User: What chemical problem does this site on a DUF1995 domain-containing protein pose for a minibinder?

Target: MTSASAPLLPLPHDLAAAESLMRDSVVEALASRLGKRWGASLRFENLRLLPVAFRLAQSLIDAGQTVTMLWPDAGAAALARRDGPEMAENILDFRQWTTRSADGAQDSLLLAVMPQPADYDDFLKVCESHSGSIVMLNGRLEDAAVGIGSVARERRRGFVASWRQAFWLQPLEGGALMRCFPGDWHIYRSDPDGYRQVSIQESRPDPETIAATLAGDESDGLKQQLDTVDRFLDGLRN

Starting binder: DDDDDEFEEFLYQIVASFIRFGYTPEELEEFLEEALEALREAGGDIDEEDFEELLEEVRELWDEAKDEINQ

Co-folded model of the target and the binder:
């Protein structure tokens, strides 16, 4: 399934470019009013995430948002306050927010950093207690919804399904996956001469679809991105 | 009694956060040294051997948490 007529969406060549795409996509998503729960993900193993989170928070403030940063637990919040002292009064953990939100401060944008599967129940309470918009940076809630049991199925059909992805950038074995709202999901294959956009899909592709797409004999219809993208993505994989 | 469990939970949260957010073990030790200095300025006292034991525990937790996070 190739969209040879669609224009190339270039992969970013460094972290600053990736963050710029993420910022623009998140701002566009919030302005669209299509939903209140938005994910943004830079799926890299060696990413120094705190500076990225603080820069995103500042970008949203600069765009006119009142931002509260939420961190999964007291340990994460302590680290965040130490490294972001200017933001410290607006840094809470999930349980602190749930307790304080009973007092009705509901016009703040919540930027939730890196909810993990273990945080699922606490984060669900945060989202149920908040009527405004929430951006989840680098969350992994879907990992709490794996399996065939009734709990996993309920999570997949309920809370996990309530999230839209404003931004996604993920190095893959042999390729990359990217989404920039309001655009579609793009799969890129890593060829000897650079990355090649080989598929565009409206829904997030599953691992089987990705594997089939990267293994396919798709023609060289769309233009390659060169050189600096390979170095950036390869560095982030390690 | 149960205070040790709360401390161990908080310590694990700190270690896991440093790993997940891309910090190094050296940066975590730096953080703990800063916290110790702040405690001393507030009138607290932790002897040097107790702090070294804390650092050894943190190093062990780092390896354990890293394995769990990277699985």

Expert: The site mixes leucines and a stretch of alanine and glycine with charged arginines and aspartates. A binder has to cover the greasy surface without stranding polar groups away from water. The structures and binding outcomes here are all predictions, with no measurements behind them.

User: Binder Phe18, in the first helix, rests against target Leu79. How does Phe18→Met look for binding?

Expert: Very promising: predicted binding improves greatly, and the edit is kept. Met18 still meets Leu79, and binder Phe10 gains contact with target Ala78. The slimmer, flexible side chain may let the helix settle better.

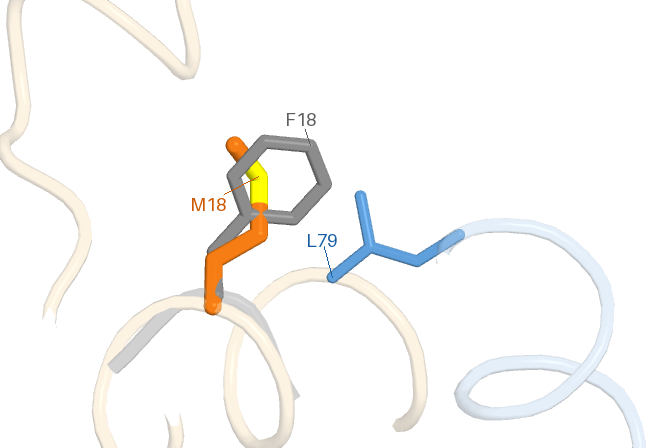
Phe18→Met beside target Leu79, with the old side chain gray, the new one orange and target residues blue. Each close-up shows one of several predicted models, with close polar atoms joined by dashes; only those that persist from model to model count as bonds in the text.

User: Binder loop residue Gly22 grazes target Asn46, Leu47 and Arg48, while binder Glu41 has no lasting contact. Would the Gly22→Gln, Glu41→Ala variant be expected to bind less well than the running best?

Expert: No; it is expected to bind better, so both edits carry forward. Gln22 lies against those loop residues and hydrogen-bonds to the backbone of target Glu45. Binder Phe21 gains target Val113 but loses Ala76, Leu79 and a backbone hydrogen bond with Leu49. Ala41 stays clear, making Gln22 the likelier contributor, though neither edit is isolated.

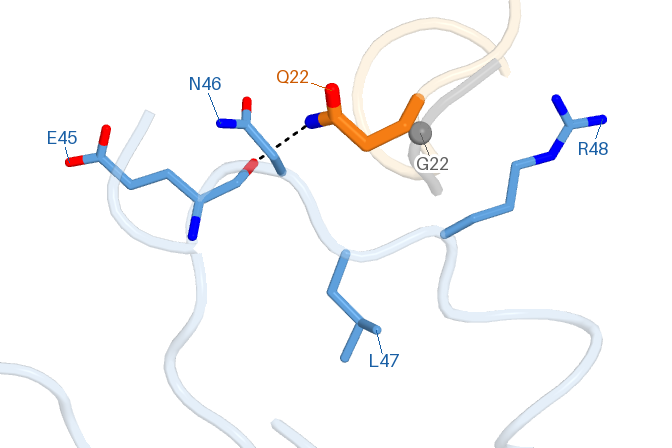
Gly22→Gln with target Glu45, Asn46, Leu47 and Arg48.

User: Binder Met18 touches target Leu79, and binder Glu27 forms a salt bridge with target Arg48. Is predicted binding better after Met18→Lys and Glu27→Met, or not?

Expert: Not. It's predicted to be far worse, and the running best stands. No reliable binding arrangement emerges. Placing a charge against leucine and removing a salt bridge could both be costly.

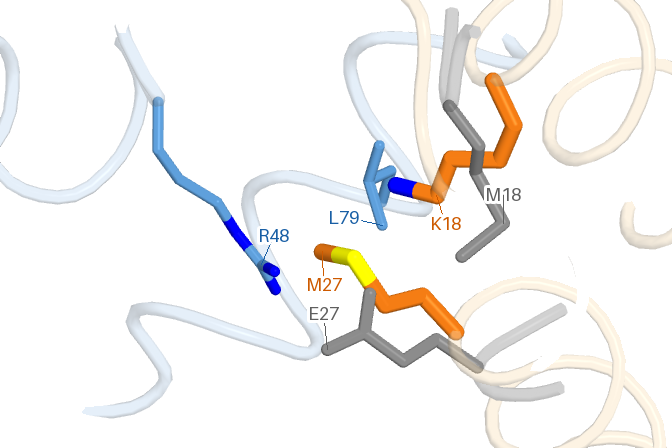
Met18→Lys and Glu27→Met laid onto the earlier design's pose, with target Arg48 and Leu79.

User: In the binder's second helix, Phe31 leans on target Arg82 and Glu34 pairs with its charge. How does Phe31→Met with Glu34→Met look?

Expert: Poor; modelled binding deteriorates, and both are dropped. Met31 still contacts Arg82, but Met34 only brushes it. The lost salt bridge or aromatic face may outweigh the packing gained by binder Gln13 on target Gly75 and binder Phe21 on target Leu79.

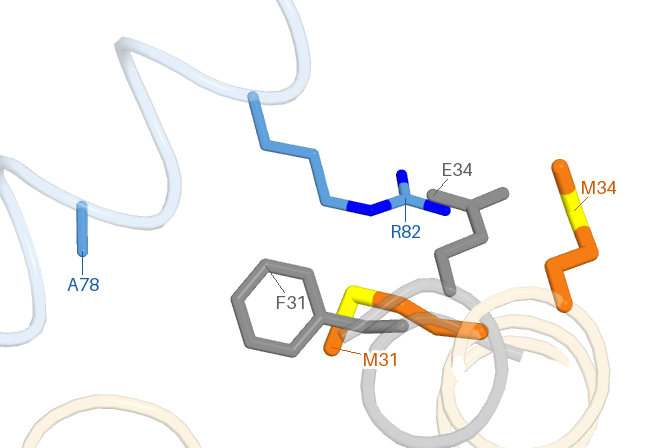
Phe31→Met and Glu34→Met near target Ala78 and Arg82.

User: Binder Phe10 covers target Ala74, Gly75 and Ala78; binder Gln13 touches target Asp73 and hydrogen-bonds to Gly75's backbone. Would the Phe10→Asp, Gln13→Asn variant be expected to bind less well?

Expert: Yes, much weaker binding is predicted, so neither edit stays. Asp10 has no persistent contact, and Asn13 scarcely reaches Gly75. Aspartate probably suits this nonpolar patch poorly, and asparagine may be too short for the hydrogen bond, but their effects cannot be separated.

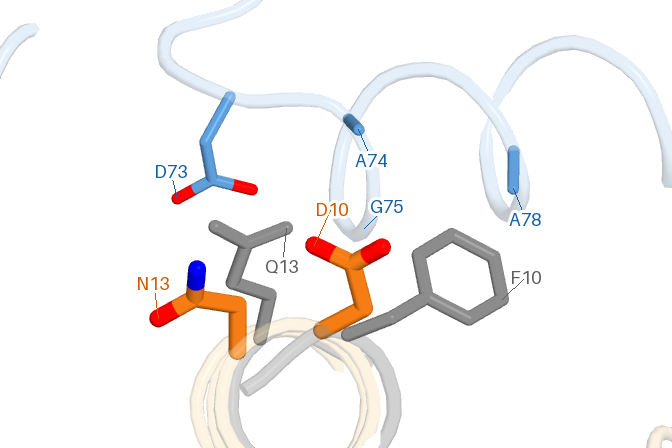
Phe10→Asp and Gln13→Asn with target Asp73, Ala74, Gly75 and Ala78.

User: Binder Met18 meets target Leu79, while binder Phe21 nestles among target Leu49, Leu50, Trp71, Val113 and Met114. Is predicted binding better after Met18→Gln and Phe21→Leu, or not?

Expert: Not. Computed binding is far worse, and both edits are discarded. The complex is too uncertain for its contacts to be read. Glutamine brings a polar amide to a greasy spot, and leucine may fit less snugly than the ring it replaces; either or both could be responsible.

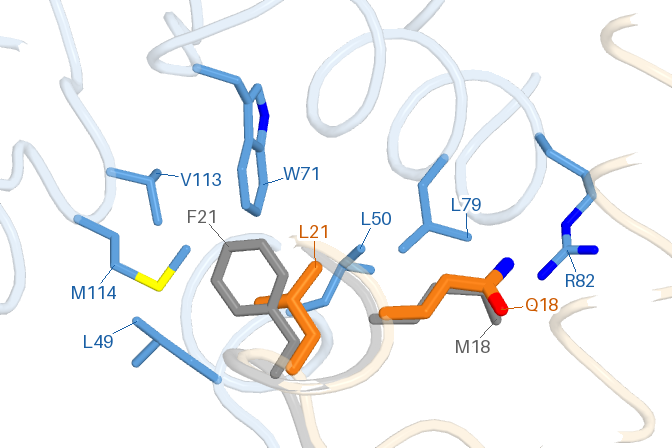
Phe21→Leu and Met18→Gln with target Leu49, Leu50, Trp71, Leu79, Arg82, Val113 and Met114.

User: Binder Gln13 still touches target Asp73 and bonds to the backbone of target Gly75. How does Gln13→Phe alone look?

Expert: Very poor; predicted binding deteriorates sharply, and glutamine remains. Phe13 touches Asp73 but cannot supply the hydrogen bond. Binder Phe10 loses target Gly75, and binder Gln22 loses its packing against target Asn46 and Leu47, although binder Ser17 gains a hydrogen bond to target Ala76's backbone. Position 13 seems to need a polar group with sufficient reach.

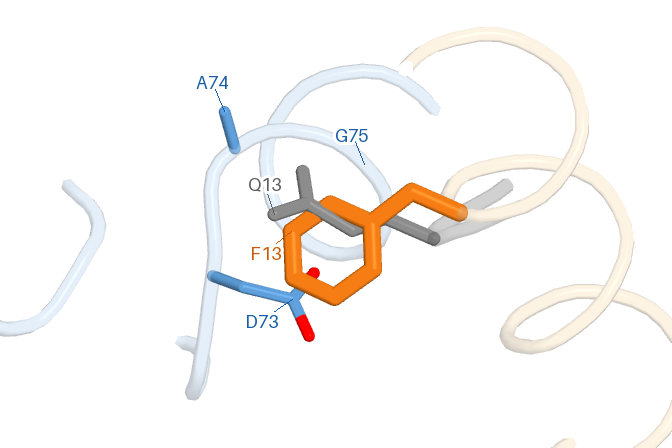
Gln13→Phe with target Asp73, Ala74 and Gly75.

User: Binder Ile14, in the first helix, sits against target Gly75. Would the Ile14→Leu variant be expected to bind less well than the running best?

Expert: No; better binding is predicted, and Leu14 is kept. It only skims target Gly75 and Leu79, so its own contacts don't explain the gain. Elsewhere, binder Ser17 gains a hydrogen bond to target Ala76's backbone, and binder Phe31 reaches Leu79. Leucine branches farther from the main chain and generally suits helices better, which may help its neighbors settle.

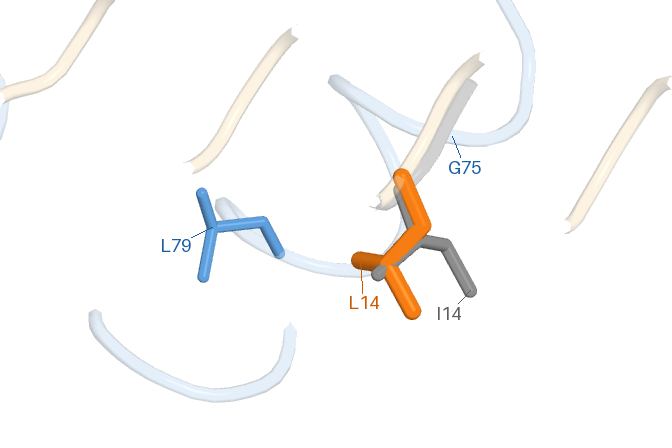
Ile14→Leu with target Gly75 and Leu79.

User: Binder Ser17 now both touches target Ala76 and hydrogen-bonds to its backbone. Is predicted binding better after Ser17→Ala, or not?

Expert: Not better; it's predicted to be about the same, so serine stays. Ala17 still lies against Ala76 without the hydrogen bond, and binder Gln22 loses its packing with target Asn46. The hydroxyl apparently adds little, or alanine's preference for helices offsets its loss.

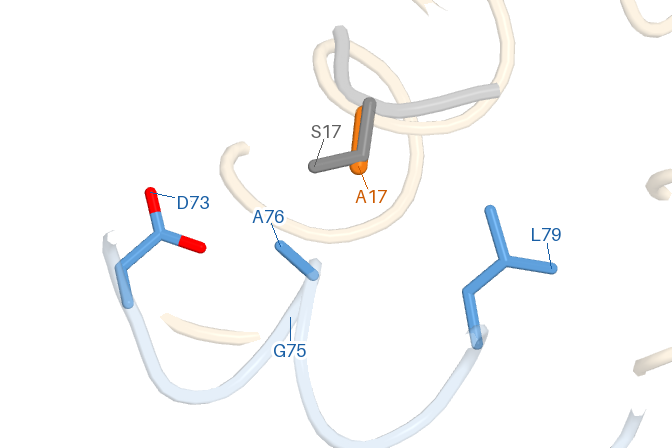
Ser17→Ala with target Asp73, Gly75, Ala76 and Leu79.

User: Binder Phe21 contacts target Leu49, Leu50, Trp71, Val113 and Met114, and binder Glu27 pairs with target Arg48. How does Phe21→Thr with Glu27→Met look?

Expert: Very poor; modelled binding falls steeply, and neither edit survives. The binder has no dependable placement on the target. Threonine may be too short to replace the ring's contacts. However, Glu27→Met also appears in an earlier variant that fares this badly, so removing that charge could share the blame.

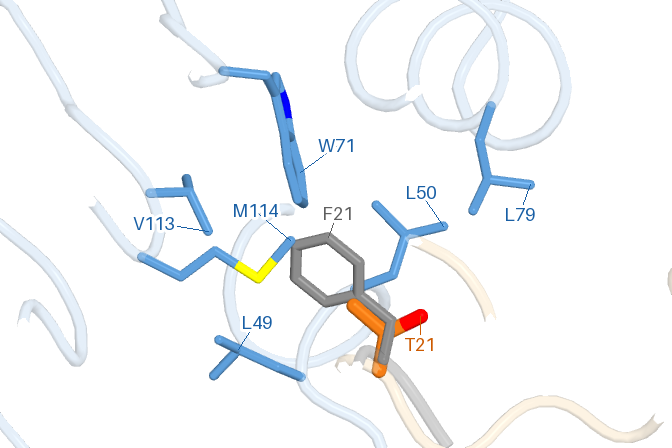
Phe21→Thr with target Leu49, Leu50, Trp71, Leu79, Val113 and Met114.

User: Binder Val15 has no regular partner on the target, while binder Phe21 occupies that same nonpolar cluster. Would the Val15→Ser, Phe21→Glu variant be expected to bind less well?

Expert: No; it is expected to bind better, and both edits carry forward. Glu21 gives up target Trp71, Val113 and Met114, but still lies against Leu49 and Leu50 and now hydrogen-bonds to their backbone. Its own backbone bonds to target Arg48. Backbone NH groups at the start of a helix often lack partners, so the carboxylate plausibly caps this target helix.

Nearby, binder Leu14 settles on target Leu79, binder Tyr23 bonds to Arg48, and binder Gln22 shifts its hydrogen bond from the backbone of target Glu45 to that of Asn46. Binder Ser17 loses its bond to target Ala76, and binder Arg20 loses target Gln116. Ser15 stays off the target, so Glu21 is the likelier cause, though no variant separates them.

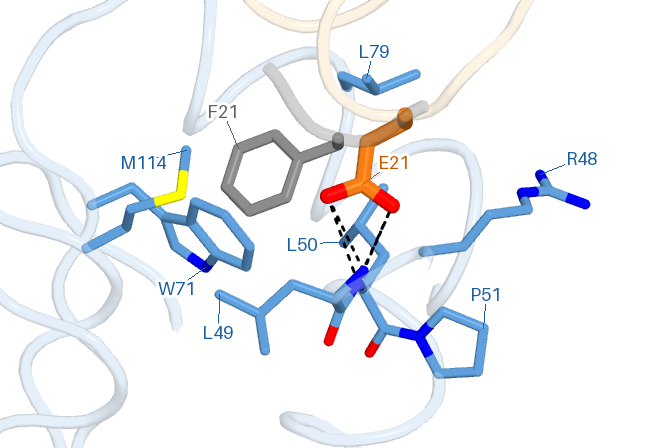
Phe21→Glu with target Arg48, Leu49, Leu50, Pro51, Trp71, Leu79 and Met114.

User: Binder Ser17 now simply rests on target Ala76, and Asp67, in the binder's third helix, has no lasting contact. Is predicted binding better after Ser17→Ala and Asp67→Ala, or not?

Expert: Not better; computed binding is essentially unchanged, and neither edit is adopted. Ala17 keeps the Ala76 contact and Ala67 gains none, so the interface looks much as before.

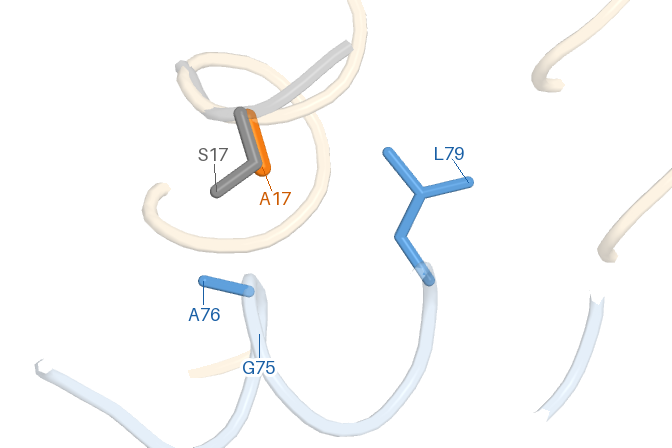
Ser17→Ala, from the variant that includes Asp67→Ala, with target Gly75, Ala76 and Leu79.

User: How does Ser17→Ala alone look in this running best, where the serine touches target Ala76?

Expert: Unremarkable, with predicted binding about level, so Ser17 remains. Alanine again meets Ala76, suggesting that either small side chain fits there.

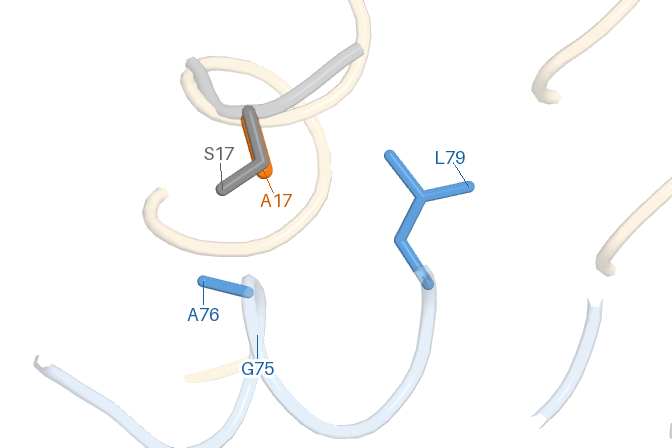
Ser17→Ala with target Gly75, Ala76 and Leu79.

User: Leu36, in the binder's second helix, has no sustained contact with the target. Would the Leu36→Ala variant be expected to bind less well?

Expert: No, comparable binding is expected, and the running best keeps leucine. Ala36 also stays out of the interface, which probably explains why the lost bulk matters so little.

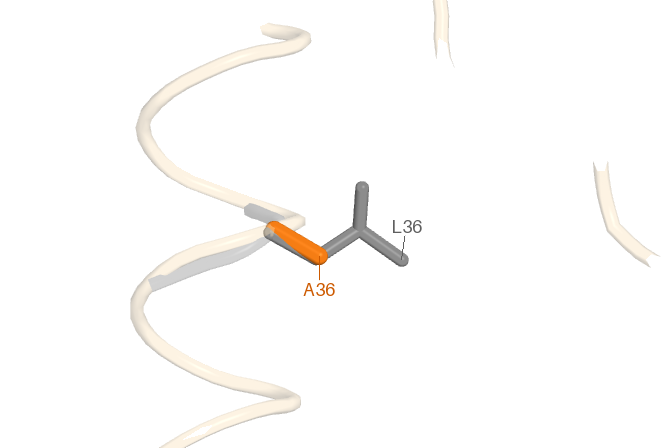
Leu36→Ala, with no target residue close enough to be drawn.

User: Binder Ser17 lies against target Ala76, and binder loop residue Ile46 doesn't engage the target. Is predicted binding better after Ser17→Ala with Ile46→Val, or not?

Expert: Not better; modelled binding hardly moves, and both edits are left behind. Ala17 holds the same contact and Val46 adds none. Trimming one carbon outside the interface seems to be tolerated.

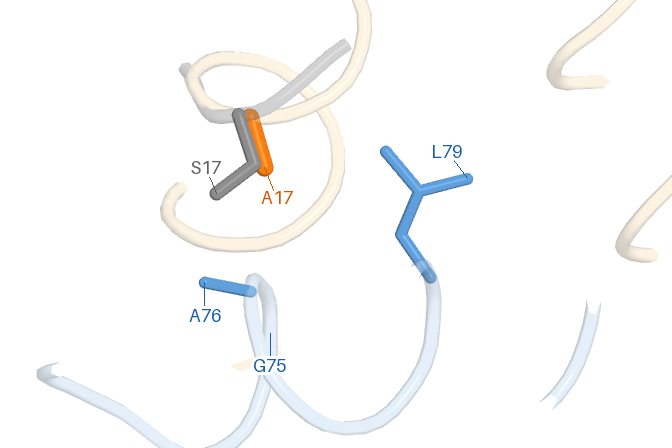
Ser17→Ala, from the variant that includes Ile46→Val, with target Gly75, Ala76 and Leu79.

User: Binder Glu9 is in the first helix but has no stable target partner. How does Glu9→Arg look for binding?

Expert: Unremarkable, with predicted binding much the same, so Glu9 stays. Arg9 finds no partner either. The side chain probably faces water, where either charge is comfortable.

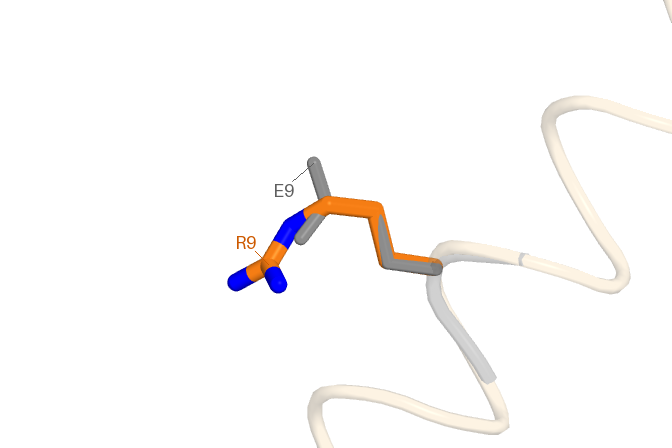
Glu9→Arg, with no target residue near enough to be shown.

User: Which design is best overall?

Expert: The one carrying Ile14→Leu, Val15→Ser, Phe18→Met, Phe21→Glu, Gly22→Gln and Glu41→Ala. It is predicted to bind far better than the starting binder, and its interface is modelled with confidence.

Final binder: DDDDDEFEEFLYQLSASMIREQYTPEELEEFLEEALEALRAAGGDIDEEDFEELLEEVRELWDEAKDEINQ

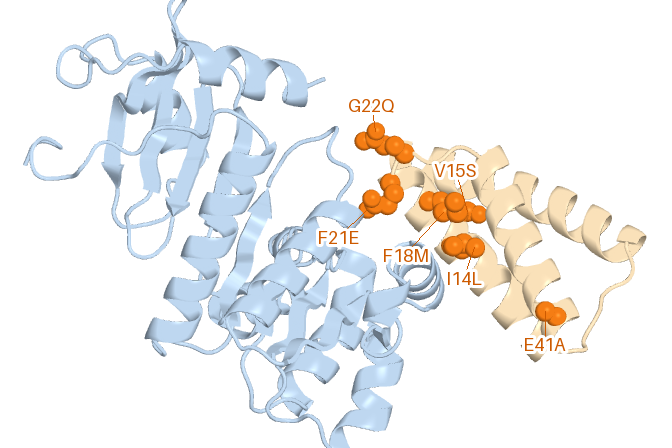
The whole final complex, with the target pale blue, the binder pale orange and side chains that differ from the start as orange spheres.

User: What does this target want from a binder?

Expert: The predictions favor nonpolar cover for target Ala74, Gly75, Ala78 and Leu79, supplied by binder Phe10, Leu14, Met18 and Phe31. Shape matters: single edits favor methionine over phenylalanine at binder position 18 and leucine over isoleucine at 14. Serine and alanine serve about equally at 17.

Around that patch, they favor polar side chains that reach the target's backbone: binder Gln13 to Ala74 and Gly75, Glu21 to Leu49 and Leu50, and Gln22 to Asn46. Binder Tyr23 bonds to target Arg48 and Asp83, and binder Glu34 pairs with target Arg82.

The clearest thing to avoid is phenylalanine at binder position 13. With less certainty, because the edits come in pairs, the predictions also disfavor aspartate at 10, asparagine at 13, lysine or glutamine at 18, leucine or threonine at 21, and methionine at 27, 31 or 34.